Engineer: The target is a lysozyme inhibitor LprI family protein from Gammaproteobacteria, possibly one domain of it: MTKAYSQIEMNQCAGLSLKAAEQELERVSKKIEEVYAHDENFLKMLEKSQSVWKESVKAEMDLMFPAPDKQKSYGSVYPLCASGFKLRLTLQRIEYLKAWLKGHSGGNACSGSIMHEYCINNEC

The starting nanobody, numbered sequentially, is: QVQLVESGGGLVQAGGSLRLSCAASGFTFYFSAMWWYRQAPGKEREWVAAIFSSIDVTWYADSVKGRFTISRDNAKNTVYLQMNSLKPEDTAVYYCNVLTLDYDGKFSMYWGQGTQVTVSA

In silico complex, binder last:
Amino acid sequence: MTKAYSQIEMNQCAGLSLKAAEQELERVSKKIEEVYAHDENFLKMLEKSQSVWKESVKAEMDLMFPAPDKQKSYGSVYPLCASGFKLRLTLQRIEYLKAWLKGHSGGNACSGSIMHEYCINNEC
Amino acid sequence: QVQLVESGGGLVQAGGSLRLSCAASGFTFYFSAMWWYRQAPGKEREWVAAIFSSIDVTWYADSVKGRFTISRDNAKNTVYLQMNSLKPEDTAVYYCNVLTLDYDGKFSMYWGQGTQVTVSA
Repeated sequence: MTKAYSQIEMNQCAGLSLKAAEQELERVSKKIEEVYAHDENFLKMLEKSQSVWKESVKAEMDLMFPAPDKQKSYGSVYPLCASGFKLRLTLQRIEYLKAWLKGHSGGNACSGSIMHEYCINNEC
Repeated sequence: QVQLVESGGGLVQAGGSLRLSCAASGFTFYFSAMWWYRQAPGKEREWVAAIFSSIDVTWYADSVKGRFTISRDNAKNTVYLQMNSLKPEDTAVYYCNVLTLDYDGKFSMYWGQGTQVTVSA
């Protein structure tokens, strides 16, 4: 049995984890589009929100890792760190968007466009 | 400290089934990814399957798609690998692995000690 973790294996595992989170974000977004298909204005705002969020991720990555030569400034660990930071941003976005799929239970005047939880899986 | 304990390996005839378990303890985290990884004698290491905390995504290597299923029991903090339609080429030591991301953004990776799976013709 080998115990060795190479930096390459850690980078690969982190990268695959990021890909999995990106797939989940796409799945969540698609499901929201399905559930809210009757609300054209909401869907336009969702598309805009996703576009702006993607740009913000680029900006946050540049803020965290601004050096032009990543290998020189951050070393061989850079791919791991970059994947991890982006993964954290992606997980936060997923959790935020899942509110629209969870729905609200009623009595919350600040629920906005989020549908009642009953309506998520039923015609209203 | 993180501990990972694999179990469920053994000897099985081709076409048979085995269920591997990976019991995890000793961590709290913002994110974790639990992986199965295998290495056969004289062969390169291969990532087999993964399941991710708090998201409904699994991943499988092409070599095992349709035959292997990864699942999680969060109450027991245990990940399972159901291996069906086993082939002699699935013979390997199977390792459980976890990648964690803590609330400070620190990655850590942990391995178990492995469990042997042998598939006879």

Analyst: Every structure and binding outcome here is computed rather than measured.

Engineer: The first trial is F to S at position 52, in the binder's CDR2, where the ring lies against target S17 and A20. What happens?

Analyst: Predicted binding is far weaker, and no reliable pose emerges. Those small target residues probably leave room for a broad side chain, which serine cannot supply.

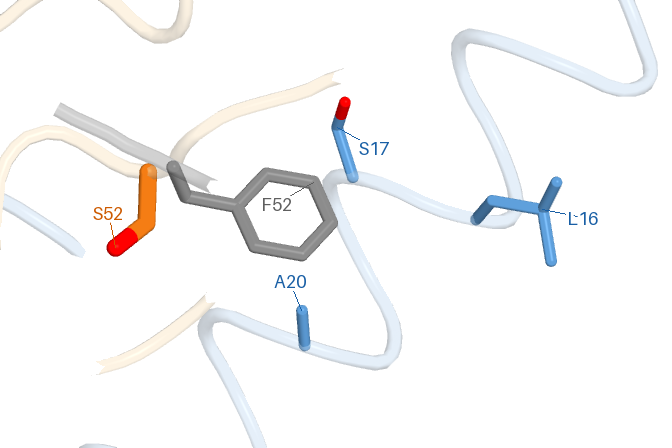
F to S at position 52, with the old side chain gray, the new one orange, and target L16, S17 and A20 blue. The close-ups each come from a single predicted structure, whose polar contacts are dashed; some don't hold up in repeat predictions, and the text doesn't count them.

Engineer: In CDR1, what about Y to L at position 30 with F to I at position 31? Y30 touches target R88, and F31 touches target S17, L87 and L91.

Analyst: The pair comes out far behind in the prediction, with no dependable placement. Branched side chains may substitute poorly for flat rings here, but neither substitution can be blamed individually.

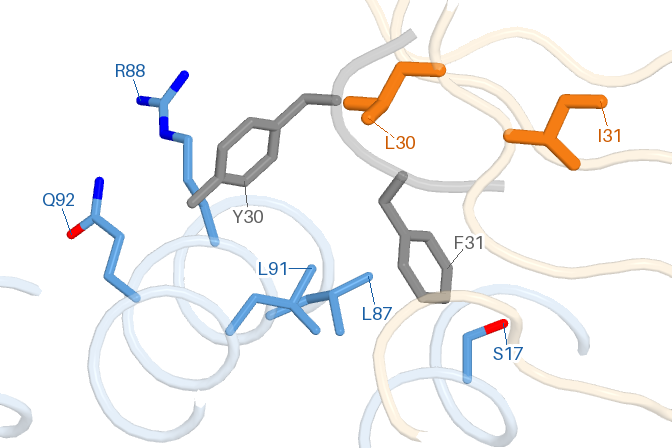
Y to L at position 30 and F to I at position 31, overlaid on the earlier pose near target S17, L87, R88 and L91.

Engineer: Next is F to R at position 52 with M to I at position 109. F52 covers target S17 and A20, while M109, in CDR3, meets target M10 and C13.

Analyst: The modelled interaction gets much weaker, and the pose is uncertain. Arginine may be unwelcome on that uncharged patch, though isoleucine could also fit worse than flexible methionine.

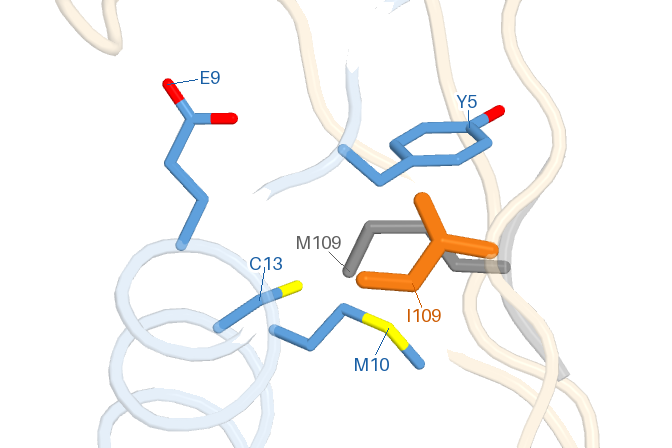
M to I at position 109, overlaid on the earlier pose near target E9, M10 and C13.

Engineer: How about N to S at position 97 and Y to S at position 110, both in CDR3? N97 grazes target C13, and Y110 has no lasting contact.

Analyst: Predicted affinity is about the same, so the starting design remains the baseline. Neither serine holds a target contact, and binder Y37 loses its hydrogen bond to target E9. Both positions seem peripheral.

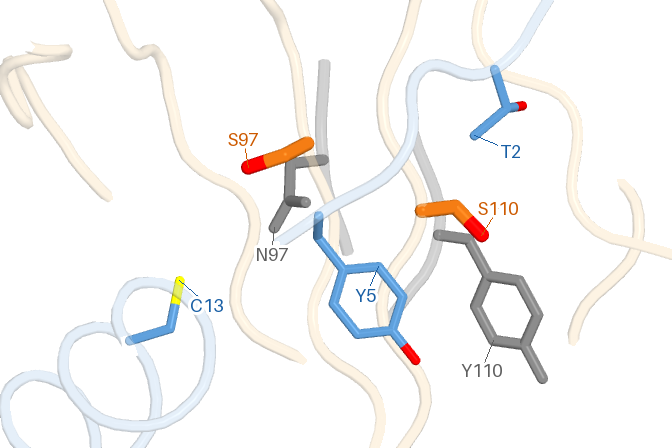
N to S at position 97 and Y to S at position 110, with target T2, Y5 and C13.

Engineer: And L to V at position 99? That CDR3 leucine rests on target C13 and A14.

Analyst: It comes out roughly level in the prediction and is not kept. Valine reaches only C13. Binder W59 and L101 gain packing, while W35 and W47 lose theirs on target C13 and binder Y37 loses its hydrogen bond. The gains may offset the losses.

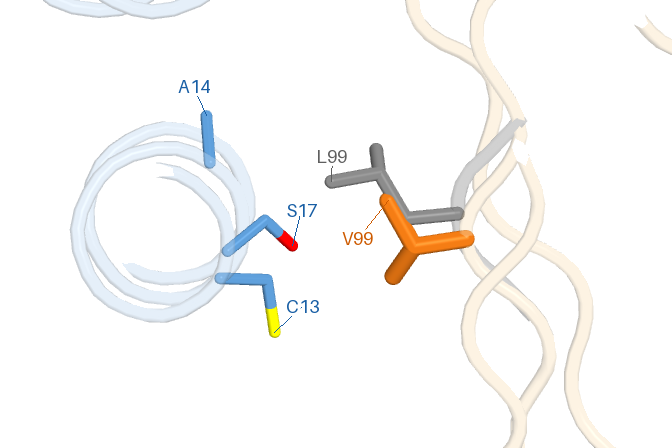
L to V at position 99, with target C13, A14 and S17.

Engineer: What does Y to S at position 30 do, given the tyrosine's contact with target R88?

Analyst: It is predicted to bind worse. Serine makes no steady contact, and the bond from binder Y37 to target E9 disappears. That bond also goes in the neutral trials, so the missing ring is the likelier cause.

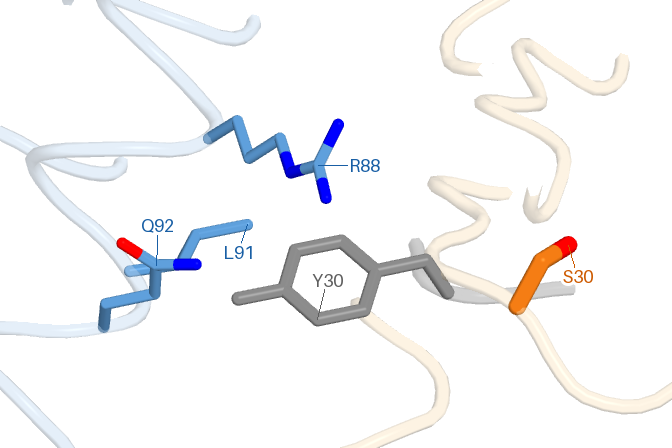
Y to S at position 30, with target R88, L91 and Q92.

Engineer: Then comes K to R at position 106, a CDR3 lysine with no persistent target contact.

Analyst: Predicted affinity increases, and this becomes the baseline. Arginine keeps the positive charge and has no persistent contact either, so the contacts do not explain the gain.

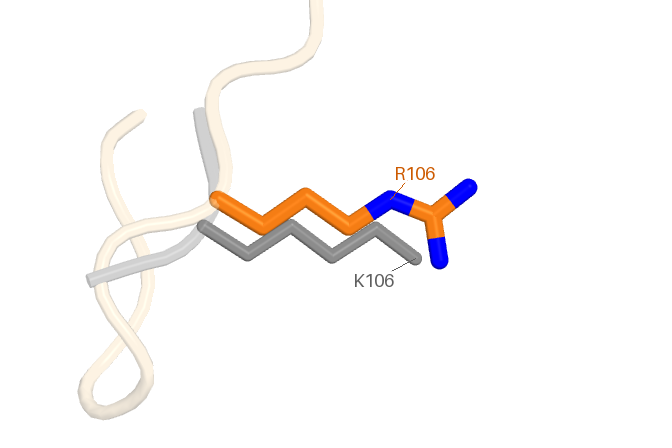
K to R at position 106, with no target residue near enough to show.

Engineer: On that baseline, Y30 lightly brushes target R88, L91 and Q92. What about Y to Q at position 30?

Analyst: Predicted binding is weaker. Glutamine finds no stable partner, and binder D56 loses a backbone hydrogen bond to target E24 and a salt bridge to target R27, though it also escapes E24's like charge. A ring at position 30 may help position the loops.

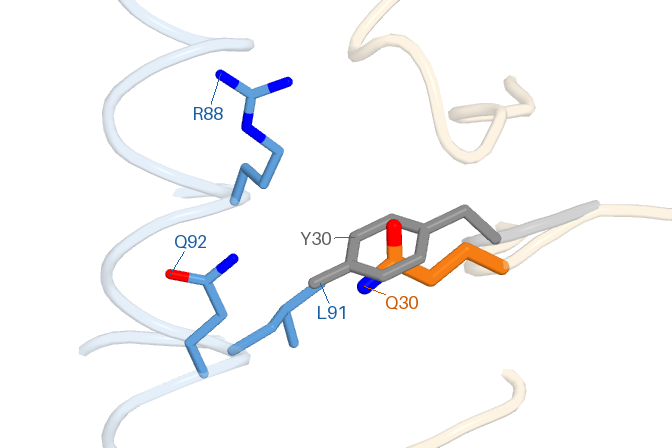
Y to Q at position 30, with target R88, L91 and Q92.

Engineer: Now take F to L at position 52 with D to S at position 104. F52 sits on target S17 and A20, and D104, in CDR3, skims target R88.

Analyst: This comes out behind in the prediction. Leucine only grazes S17, serine has no steady contact, and packing shifts elsewhere. Leucine may cover the helix less well than a ring, but removing a negative charge near R88 could also matter.

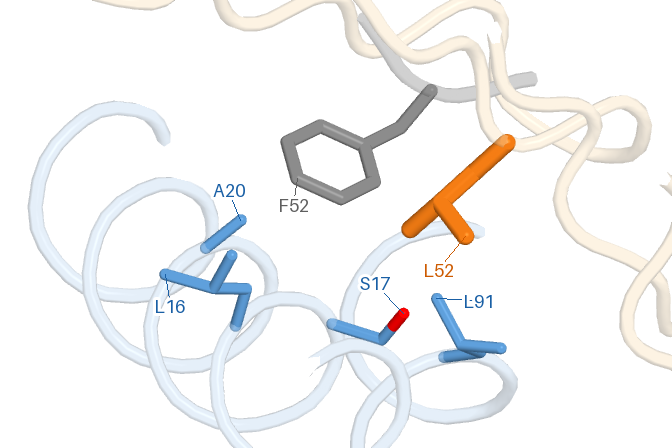
F to L at position 52, with target L16, S17, A20 and L91.

Engineer: What of W to Y at position 35 with M to Y at position 109? W35, in CDR1, contacts target C13 and L16, and M109 contacts target M10 and C13.

Analyst: Predicted affinity decreases sharply, leaving no trustworthy pose. A hydroxyl may be hard to bury in this nonpolar patch, or a ring at 109 may crowd it. The trial cannot separate the two substitutions.

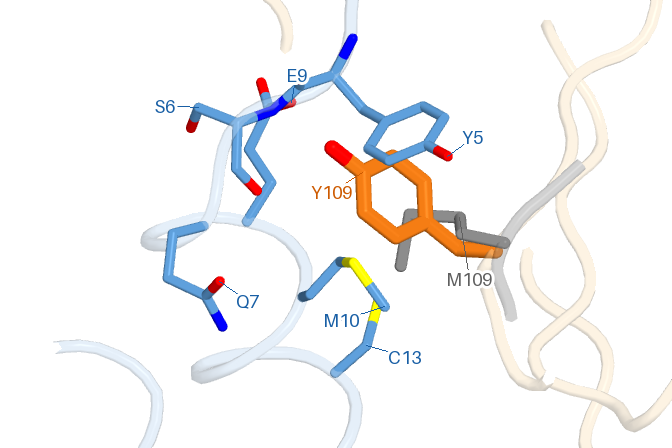
M to Y at position 109, overlaid on the earlier pose near target Y5, E9, M10 and C13.

Engineer: Suppose Y to Q at position 30 comes with V to P at position 57. Y30 brushes target R88, L91 and Q92, while V57, in CDR2, lies on target A20, Q23 and E24.

Analyst: That is predicted to bind far worse, and its placement is unresolved. The glutamine alone costs less, which suggests proline adds harm, perhaps by constraining the CDR2 backbone and removing a hydrogen bond donor.

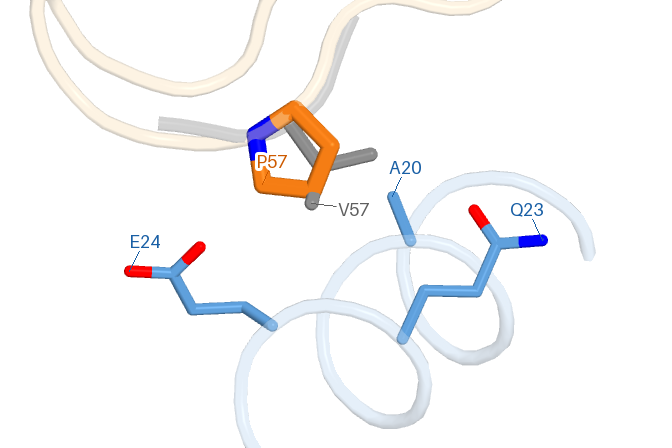
V to P at position 57, overlaid on the earlier pose near target A20, Q23 and E24.

Engineer: How does W to F at position 35 fare, where tryptophan touches target C13 and L16?

Analyst: The modelled interaction gets stronger, and F35 joins R106 in the baseline. Phenylalanine keeps both contacts. Binder Y37 gains a hydrogen bond to target Q12 and packing on C13, and binder F52 reaches target L16, although binder R45 and W47 lose contacts. The smaller nonpolar ring may let its neighbours settle against the helix.

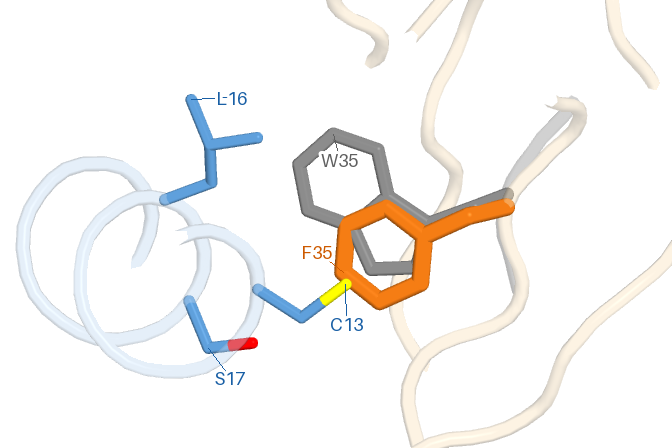
W to F at position 35, with target C13, L16 and S17.

Engineer: Next, in CDR1, are Y to F at position 30 and A to N at position 33. Y30 now rests on target R88 and L91, and A33 just reaches target S17.

Analyst: The pair comes out ahead in the prediction, and both are carried forward. N33 hydrogen bonds to target S17, while F30 has no steady contact. Binder I55 gains target I94, and binder F31 loses S17, among other shifts. Pairing an amide with the serine plausibly helps, but neither substitution is tested alone.

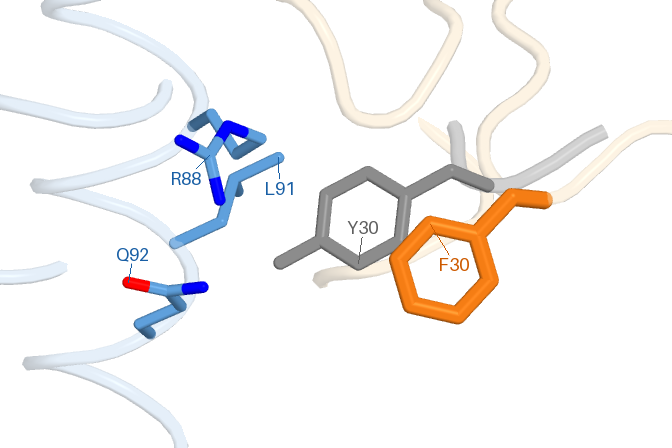
Y to F at position 30, with target R88, L91 and Q92.

Engineer: And F to G at position 52, whose ring now spans target L16, S17 and A20?

Analyst: Predicted binding is much weaker, without a credible pose. Glycine removes the side chain and loosens the backbone. As with serine, the likely cost is leaving that stretch of helix uncovered.

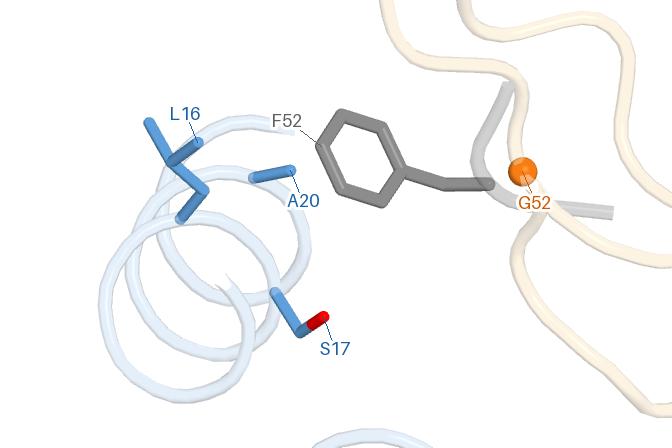
F to G at position 52, overlaid on the earlier pose near target L16, S17 and A20.

Engineer: What about I to N at position 55 with Y to D at position 103? I55, in CDR2, nestles against target A20, E24 and I94, and Y103, in CDR3, has a backbone hydrogen bond with target R88.

Analyst: The modelled interaction gets far weaker. D103 forms a salt bridge with R88, but N55 only skims target E24 and K98, and binder Y37 and W59 each lose some packing. Lost hydrophobic contact may outweigh the charge pair, though either substitution could be responsible.

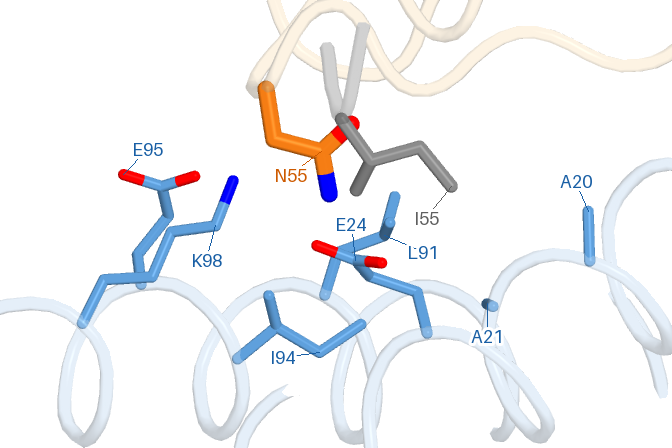
I to N at position 55, with target A20, E24, I94 and K98.

Engineer: What happens with L to M at position 99, where leucine touches target C13 and A14?

Analyst: Predicted affinity decreases. Methionine touches the same residues, so the contacts give no explanation. Since valine is tolerated on an earlier baseline, this site may prefer a compact, branched side chain.

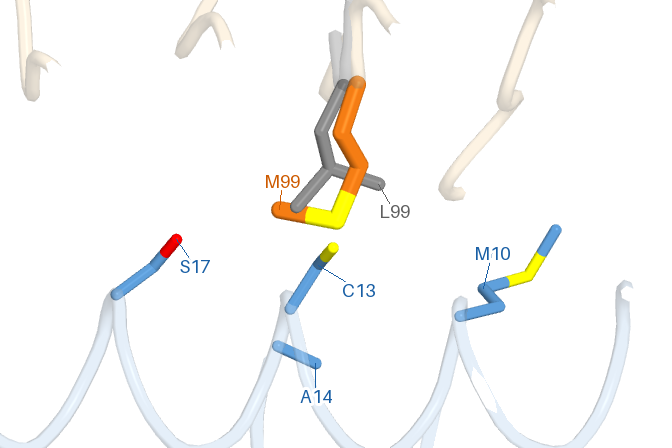
L to M at position 99, with target M10, C13, A14 and S17.

Engineer: Which design is best overall?

Analyst: It combines Y to F at position 30, A to N at position 33, W to F at position 35 and K to R at position 106. It is predicted to bind far better than the start, with moderate confidence in the modelled interface: QVQLVESGGGLVQAGGSLRLSCAASGFTFFFSNMFWYRQAPGKEREWVAAIFSSIDVTWYADSVKGRFTISRDNAKNTVYLQMNSLKPEDTAVYYCNVLTLDYDGRFSMYWGQGTQVTVSA

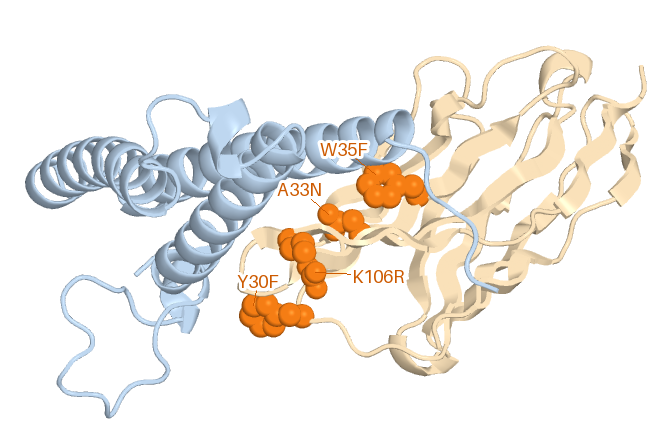
The final complex, with the target pale blue, the binder pale orange and the substituted side chains as orange spheres.

Engineer: What does this target want from a binder?

Analyst: The predictions favor mostly nonpolar cover for its helices. On the binder, that means phenylalanine at 52 over target L16, S17 and A20, phenylalanine rather than tryptophan at 35, and a branched hydrophobe at 99. Binder I55, W59 and M109 extend that cover, while L101 and F107 meet the target helix around G84 and L87.

Polar groups appear to fit where they have partners, as binder N33 does with target S17 and binder Y37 with target Q12. The predictions also favor a ring at 30 and arginine at 106, although neither ends up in steady contact.

They disfavor replacing F52, putting serine or glutamine at 30, methionine at 99 and probably proline at 57. Substitutions at 31, 55, 103 and 109 warrant caution, but that evidence comes only from pairs.